Scientist: A phenylalanine stands out from a helix at this site, in a neighbourhood rich in lysine and arginine. The target is an RNA-directed DNA polymerase (reverse transcriptase) from Rhodopirellula, possibly just one domain of it: MDRFSCQRSLTCAGPLSTFRGQFHFKQRASEIFRKSRGVSMKSRLSEFRSYAMGWMGYFALDQVRTTFVTLDKWLRRRVRACYWKQWKKSKTRLKHLISLGVSYRVARGFAMSGKGAWRLSMTSGVQRALSIEYLTAEGLLNLEERWHSFAPLRRTA

The starting design is a 90-residue minibinder: NDEIEDKAKDAKKEMKEILKELIKDGHPAVAKEFKGLYKEFVKSLKKILKEAKESDDDDDDDDFEDRSDDAQDMFKDYLTFMKAYHKQLN

Here is the predicted structure of the unmutated complex.
């Protein structure tokens, strides 16, 4: 259970600023990974990295680890949905799932689903295929790891 | 009417009730901050609706539904946060 800890000002510097920062991050990431554009995943991941590096520089020093664990989970779902949409056809989706290590029977079930990309991005099959390892290797910034890189600066505060 | 507009009306009503309670409980500065954040959210929704009206391409229906679902989730997060923060203040 997260607690909003605040000693002096409850309005501007603490929990509201945290929520506003997360709100703006999610809006920008949703724009970058908007499914209907003809932009490659490589280009999107590069664009996101540039944005997220700058945003983390403003945001990370005053935040706890669990903030970034939660944002990472949301972000990976967003990115997985984007991959799923780019694959488009059931045959292409089946091929990609098999190449990522999903058994044929399981892959066929997901590939033939009539459900939308956002809903399917939560399934265990899509999450195992588009693993954290795979997404990291493709260039997706890991926010928790980036947050850890600020640890020396937090000690001087 | 669009599903987004109905959700916005429900959220506006609930947001206004919480703002009244914040002011009554002595937190008008907090109420002002939440109202400002609500205005930013409404601006984002208007952008989504505008882009949907300007698109004649049915290929993007899936993208509009996804953005609509994401906006609805953000509304729920906003209201959940408002309620939790108000409770913590009291």
């Amino acid at each position: 259970m997260d607690r909003f800890s605040c000693q002096r000002s409850l309005t501007c510097a603490g929990p509201l600023s945290t929520f506003r920062g997360q709100f703006h991050f999610k809006q920008r990431a949703s724009e970058i990974f908007r499914k209907s554009r003809g932009v490659s995943m490589k280009s999107r991941l590069s664009e996101f990295r540039s944005y997220a590096m700058g945003w983390m520089g403003y945001f990370a020093l005053d935040q706890v680890r669990t903030t970034f664990v939660t944002l990472d989970k949301w972000l990976r779902r967003r990115v997985r949905a984007c991959y799923w949409k780019q694959w488009k056809k059931s045959k292409t989706r089946l091929k990609h799932l098999i190449s990522l290590g999903v058994s044929y029977r399981v892959a066929r079930g997901f590939a033939m689903s009539g459900k939308g990309a956002w809903r399917l991005s939560m399934t265990s099959g899509v999450q195992r295929a588009l693993s954290i390892e795979y997404l990291t290797a493709e260039g997706l910034l890991n926010l928790e790891e980036r947050w850890h890189s600020f640890a020396p600066l937090r000690r001087t505060a | 009417n669009d599903e987004i507009e109905d959700k916005a009306k429900d959220a506006k009503k609930e947001m206004k009730e919480i703002l009244k309670e914040l002011i009554k409980d002595g937190h008008p500065a907090v109420a002002k901050e939440f109202k400002g954040l609500y205005k930013e959210f409404v601006k984002s929704l208007k952008k989504i609706l505008k882009e949907a009206k300007e698109s004649d391409d049915d290929d993007d229906d899936d993208d509009f539904e996804d953005r609509s679902d994401d906006a609805q989730d953000m509304f729920k997060d906003y209201l959940t946060f408002m309620k939790a923060y108000h409770k913590q203040l009291n």

How do they meet?

Colleague: The binder's second and third helices cover that residue, the target's Phe23, along with its Leu16 and Phe19, while acidic side chains pair with basic ones nearby. All structures and binding outcomes here are computed, not measured.

Scientist: The first round makes p.Ser44Thr + p.Asp60Leu in the binder. Is binding preserved?

Colleague: Essentially preserved, by prediction. Thr44 hydrogen-bonds to the target's Gln27, which serine only grazed, while Leu60 gives up a faint touch on the target's Ser36. The binder's Glu40 also loses its salt bridge to the target's Arg20, so gains and losses may cancel. We keep the starting design.

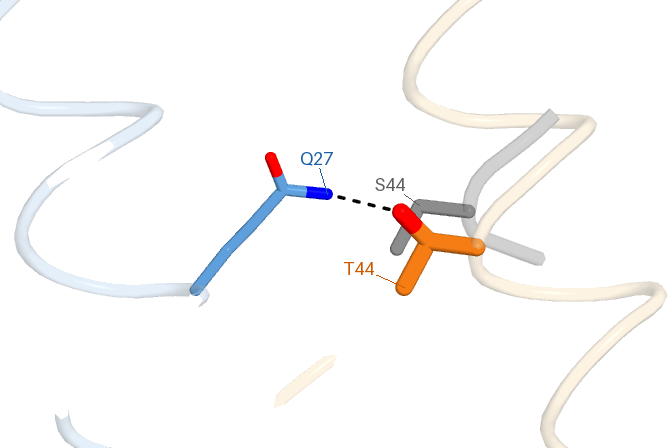
The p.Ser44Thr change beside the target's Gln27, with the old side chain gray, the new one orange and target residues blue. Throughout, dashed lines are the polar contacts of just the one model drawn; the text follows the consensus of the predictions, so the two can differ.

Scientist: Should p.Leu37Glu be considered a downgrade?

Colleague: Yes, a predicted downgrade. Leu37, in the second helix, rests against the target's Phe19 and Arg20, and the variant cannot be placed reliably. Glutamate might seem a good partner for arginine, but this spot probably needs nonpolar cover for the aromatic ring.

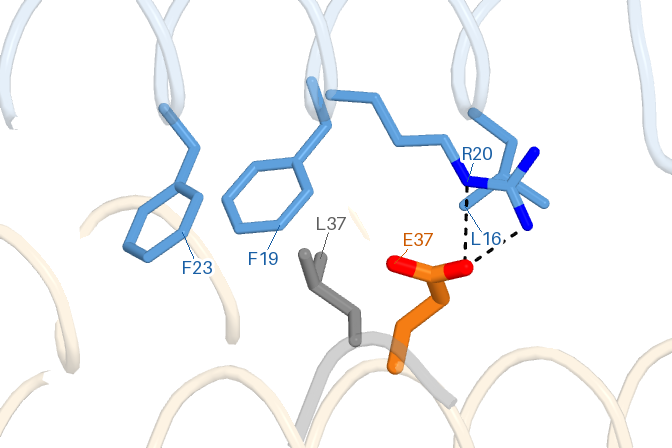
The p.Leu37Glu change with the target's Leu16, Phe19, Arg20 and Phe23.

Scientist: Does p.Asp60Lys + p.Asp62Tyr bind more tightly or more loosely?

Colleague: Neither; it is expected to bind about as well. Asp62, in the third helix, loses its salt bridge to the target's Lys85, and neither new residue finds a steady partner. The binder shifts, and the contacts don't explain why the losses cost so little. The starting design stays.

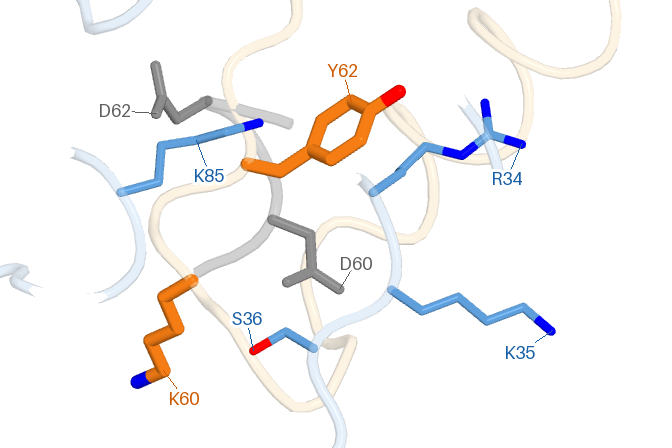
The p.Asp62Tyr and p.Asp60Lys changes with the target's Arg34, Lys35, Ser36 and Lys85.

Scientist: Does binding hold up with p.Glu40Tyr + p.Phe81Leu?

Colleague: No, it is predicted to fall, and the binding geometry becomes uncertain. Glu40 had a salt bridge to the target's Arg20 and a hydrogen bond to its His24, while Phe81 covered the target's Pro15, Leu16 and Phe19. Losing either the charge or the broad ring could be responsible.

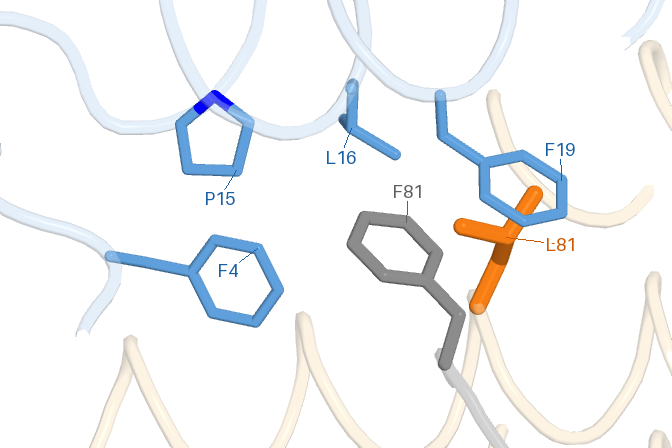
The p.Phe81Leu change, laid onto the earlier design's pose, with the target's Phe4, Pro15, Leu16 and Phe19.

Scientist: Is p.Val30Phe + p.Leu37Asp + p.Asp63Thr a step down?

Colleague: Yes, a large predicted drop, with no trustworthy placement. Val30 only skimmed the target's Thr11, but Asp63 hydrogen-bonded to the target's loop at Lys35 and Ser36. Another acid replacing Leu37 is a likely contributor, though the three changes cannot be separated.

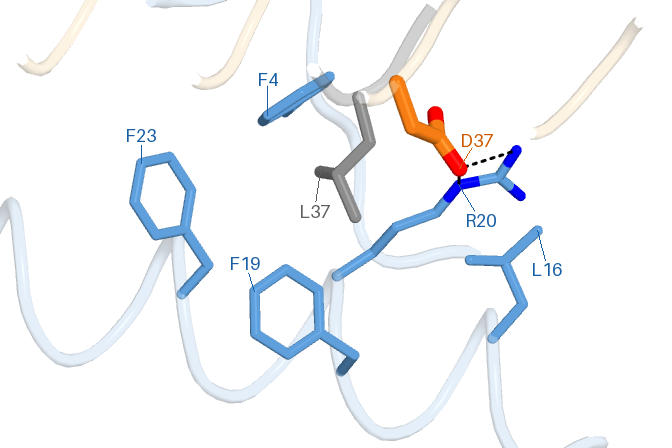
The p.Leu37Asp change with the target's Leu16, Phe19, Arg20 and Phe23.

Scientist: Is p.Glu33Tyr + p.Asp60Leu tighter or looser?

Colleague: Looser, the prediction says, and where it sits is unclear. Glu33 lay against the target's Leu16 and paired with its Arg20, a salt bridge tyrosine cannot make. Leu60 was tolerated in the first round, but with a different companion, so neither change can be singled out.

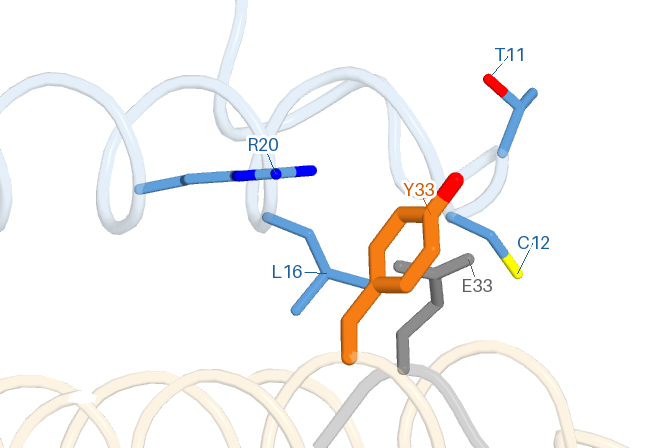
The p.Glu33Tyr change with the target's Thr11, Cys12, Leu16 and Arg20.

Scientist: Is binding preserved with p.Leu37Gln + p.Asp59Ser + p.Asp60Glu?

Colleague: No, predicted binding is reduced, without a dependable pose. The binder's two loop aspartates had little or no contact to lose. That points tentatively to position 37, where even an uncharged polar side chain may suit the target's Phe19 poorly.

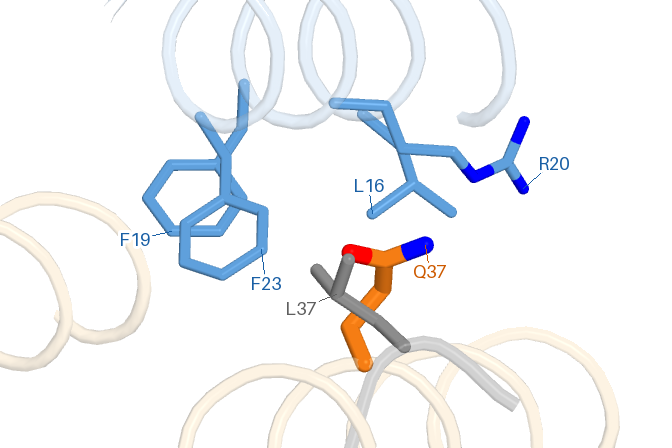
The p.Leu37Gln change with the target's Leu16, Phe19, Arg20 and Phe23.

Scientist: Would p.Leu37Val + p.Asp73Glu + p.Tyr85Glu count as a downgrade?

Colleague: Yes, a computed downgrade, again with an unresolved position. Valine is nonpolar but shorter than leucine, so reach may matter too. However, the binder also loses the Tyr85 ring that lay on the target's Pro15 and Leu16, and alters Asp73, which brushed the target's Trp118.

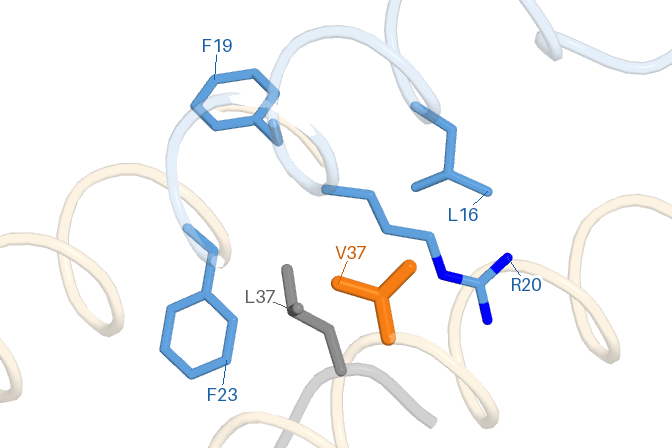
The p.Leu37Val change with the target's Leu16, Phe19, Arg20 and Phe23.

Scientist: Does p.Met74Thr + p.Gln88Asp tighten or loosen binding?

Colleague: Neither, in the model. Met74 spanned the target's Phe23, Lys26 and Gln27, whereas threonine reaches only Phe23. Asp88 loses glutamine's contact with the target's Phe4. The binder shifts, bringing its Glu40 against Phe23 and its Asp66 from the target's Lys35 to Lys85, which may compensate. Nothing is carried forward.

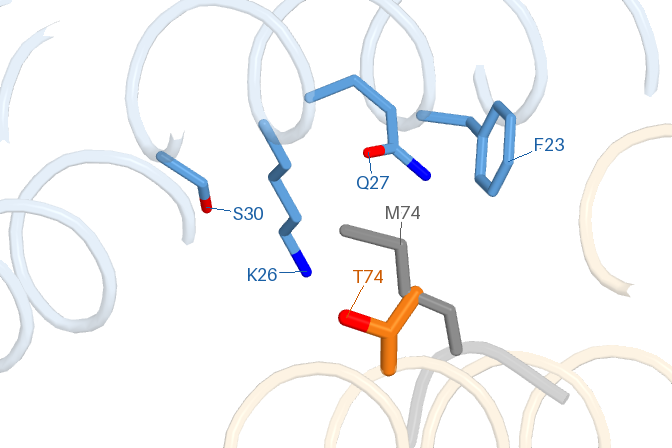
The p.Met74Thr change with the target's Phe23, Lys26, Gln27 and Ser30.

Scientist: Does binding survive p.Pro28Val + p.Phe41Met?

Colleague: It is predicted to survive and improve. Met41 meets the target's Phe23, as phenylalanine did, and position 28 has no steady contact either way. The binder shifts so that its Asp62 nestles against the target's Gly116 and Trp118 and hydrogen-bonds to the Trp118 backbone, though some contacts elsewhere go. Flexible methionine or the removal of a helix proline could allow this. Both changes enter the best design so far.

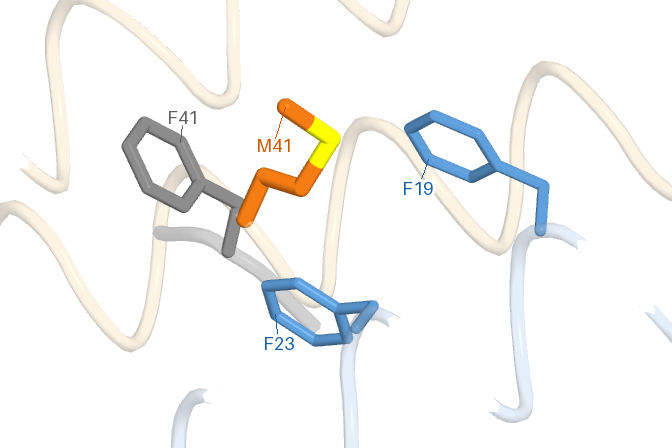
The p.Phe41Met change with the target's Phe19 and Phe23.

Scientist: Is p.Asp63Ile + p.Tyr85Phe a downgrade from that?

Colleague: Yes, by prediction. Phe85 keeps tyrosine's contact with the target's Pro15 and adds its Cys12. But Ile63 drops aspartate's salt bridge to the target's Lys35, and the binder's Asp62 loses its own bridge to that lysine. The lost charge pairing plausibly outweighs the extra nonpolar contact.

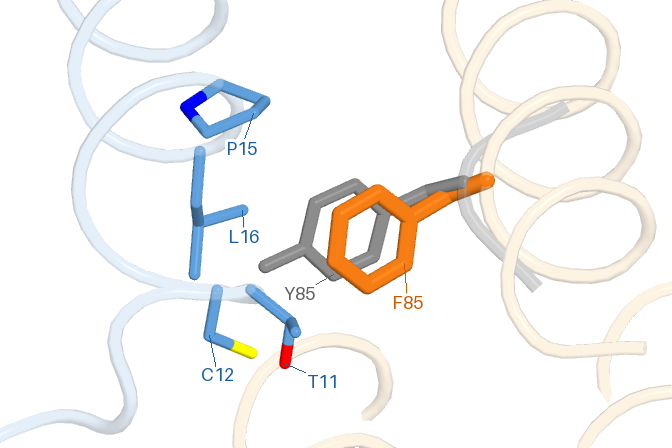
The p.Tyr85Phe change with the target's Thr11, Cys12, Pro15 and Leu16.

Scientist: Is p.Glu33Tyr alone tighter or looser than the best design so far?

Colleague: Neither; modelled binding is about the same. Tyrosine gives up the salt bridge to the target's Arg20, but lies against Arg20 and Leu16 and hydrogen-bonds to the Leu16 backbone. The binder's Leu37 loses touch with Arg20. It looks like an even trade in this background, and Glu33 stays.

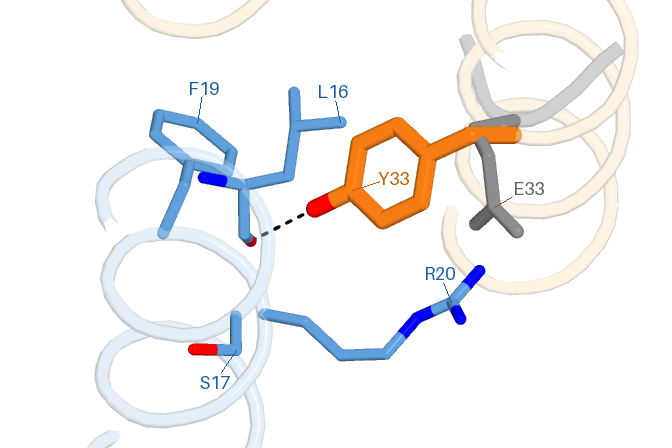
The p.Glu33Tyr change with the target's Leu16, Ser17, Phe19 and Arg20.

Scientist: Is binding preserved with p.Ser44Tyr?

Colleague: Preserved and improved, the model predicts. Serine, in the second helix, hardly reached the target's Phe23 and Gln27, while tyrosine lies against both. The ring probably fills space that serine and threonine are too small to occupy. The binder's Glu51 also settles against the target's Arg34, although Asp62 sheds some contacts. Tyr44 is carried forward.

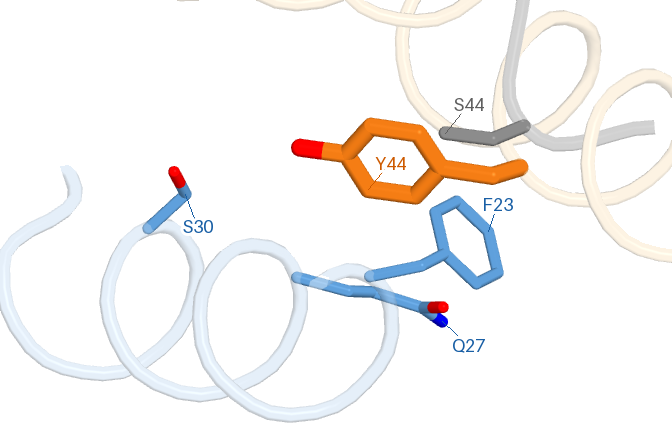
The p.Ser44Tyr change with the target's Phe23, Gln27 and Ser30.

Scientist: Should p.Asp62Ser + p.Asp63Glu be considered a downgrade?

Colleague: Yes, a predicted one. Asp62 sat against the target's Lys35, Gly116 and Ala117 and hydrogen-bonded to the backbone of Ala117 and Trp118. Serine holds none of this. Glu63 leaves the target's Lys35 and Ser36 for its Lys85, and the binder's Glu65 and Asp69 let go of Trp118. New salt bridges apparently cannot make up for that.

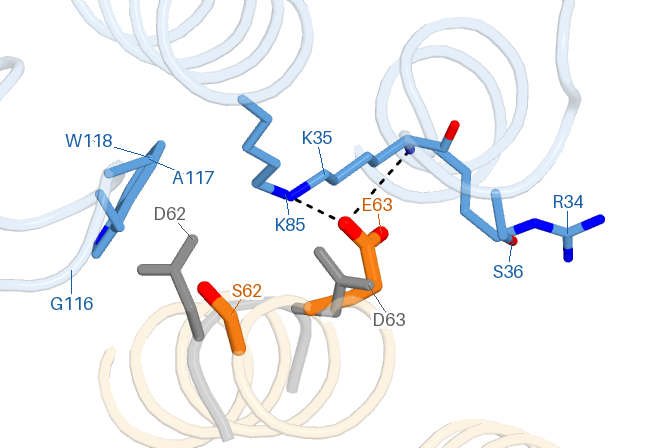
The p.Asp63Glu and p.Asp62Ser changes with the target's Lys35, Ser36, Lys85, Gly116, Ala117 and Trp118.

Scientist: Does p.Leu19Ala + p.Phe34Leu + p.Asp59Glu bind more tightly or more loosely?

Colleague: More tightly, by prediction, though the contacts don't show why. The binder's position 19, in its first helix, has no steady contact before or after. Leu34 meets the target's Leu16 as phenylalanine did, and Glu59 loses aspartate's salt bridge to the target's Lys85. All three changes join the best design so far.

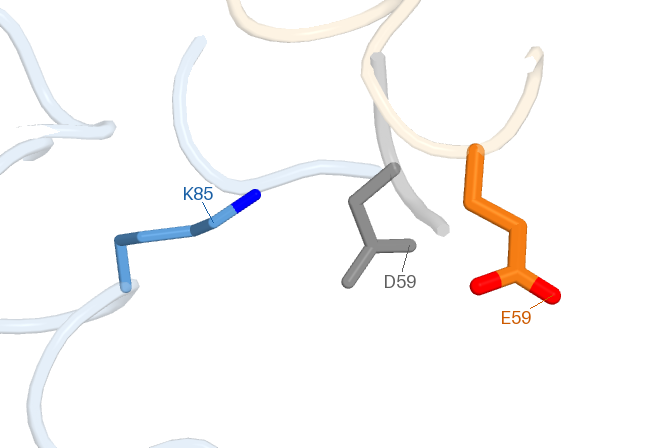
The p.Asp59Glu change with the target's Lys85.

Scientist: Is binding preserved with p.Asp62Ser by itself?

Colleague: No, it is expected to weaken. Aspartate paired with the target's Lys35 and hydrogen-bonded to the backbone of Ala117 and Trp118, while serine merely brushes Lys35. The binder's Glu59 and Asp63 find new partners, but not enough to compensate. A carboxylate can accept backbone hydrogen bonds and offset a lysine at once, which probably explains its value here. Asp62 stays.

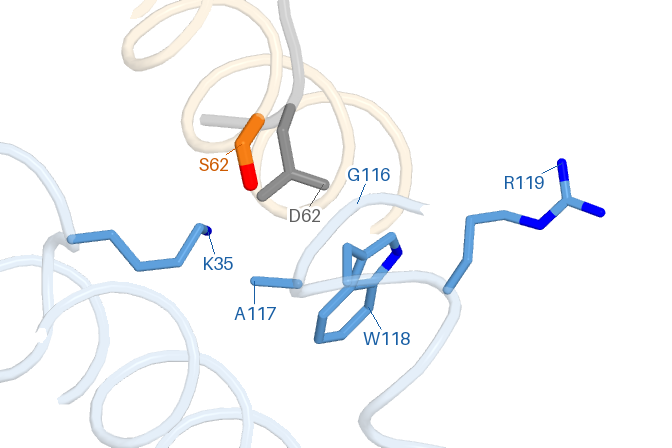
The p.Asp62Ser change with the target's Lys35, Gly116, Ala117, Trp118 and Arg119.

Scientist: Which design is best overall?

Colleague: The one carrying p.Leu19Ala + p.Pro28Val + p.Phe34Leu + p.Phe41Met + p.Ser44Tyr + p.Asp59Glu. It is predicted to bind far better than the start, with a confidently modelled interface. Its sequence is: NDEIEDKAKDAKKEMKEIAKELIKDGHVAVAKELKGLYKEMVKYLKKILKEAKESDDDEDDDDFEDRSDDAQDMFKDYLTFMKAYHKQLN

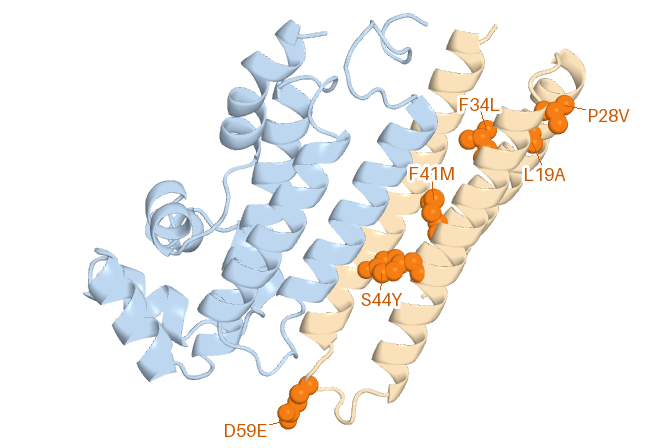
The whole final complex, with the target pale blue, the binder pale orange and side chains that differ from the start as orange spheres.

Scientist: So what does this target want from a binder?

Colleague: The predictions favor nonpolar cover over the target's Pro15, Leu16, Phe19 and Phe23, supplied by the binder's Leu34, Leu37, Met41, Met74, Tyr78, Phe81 and Tyr85. They also favor a large ring at binder position 44, against the target's Phe23 and Gln27.

Around that patch they favor acids: the binder's Glu40, Glu51 and Asp70 face the target's Arg20, Arg34 and Arg78, and its Asp63 and Asp66 face the target's Lys35. The binder's Asp62 matters once it sits against the target's Ala117 and Trp118 backbone, although it was replaceable in the starting pose.

Binder positions 33 and 74 appear more forgiving. The predictions argue against an acid at 37, where every replacement tried was in a weaker design, and against serine at 62. More tentatively, since these changes came with others, avoid removing the charge at 40 or 63, or the rings at 81 and 85.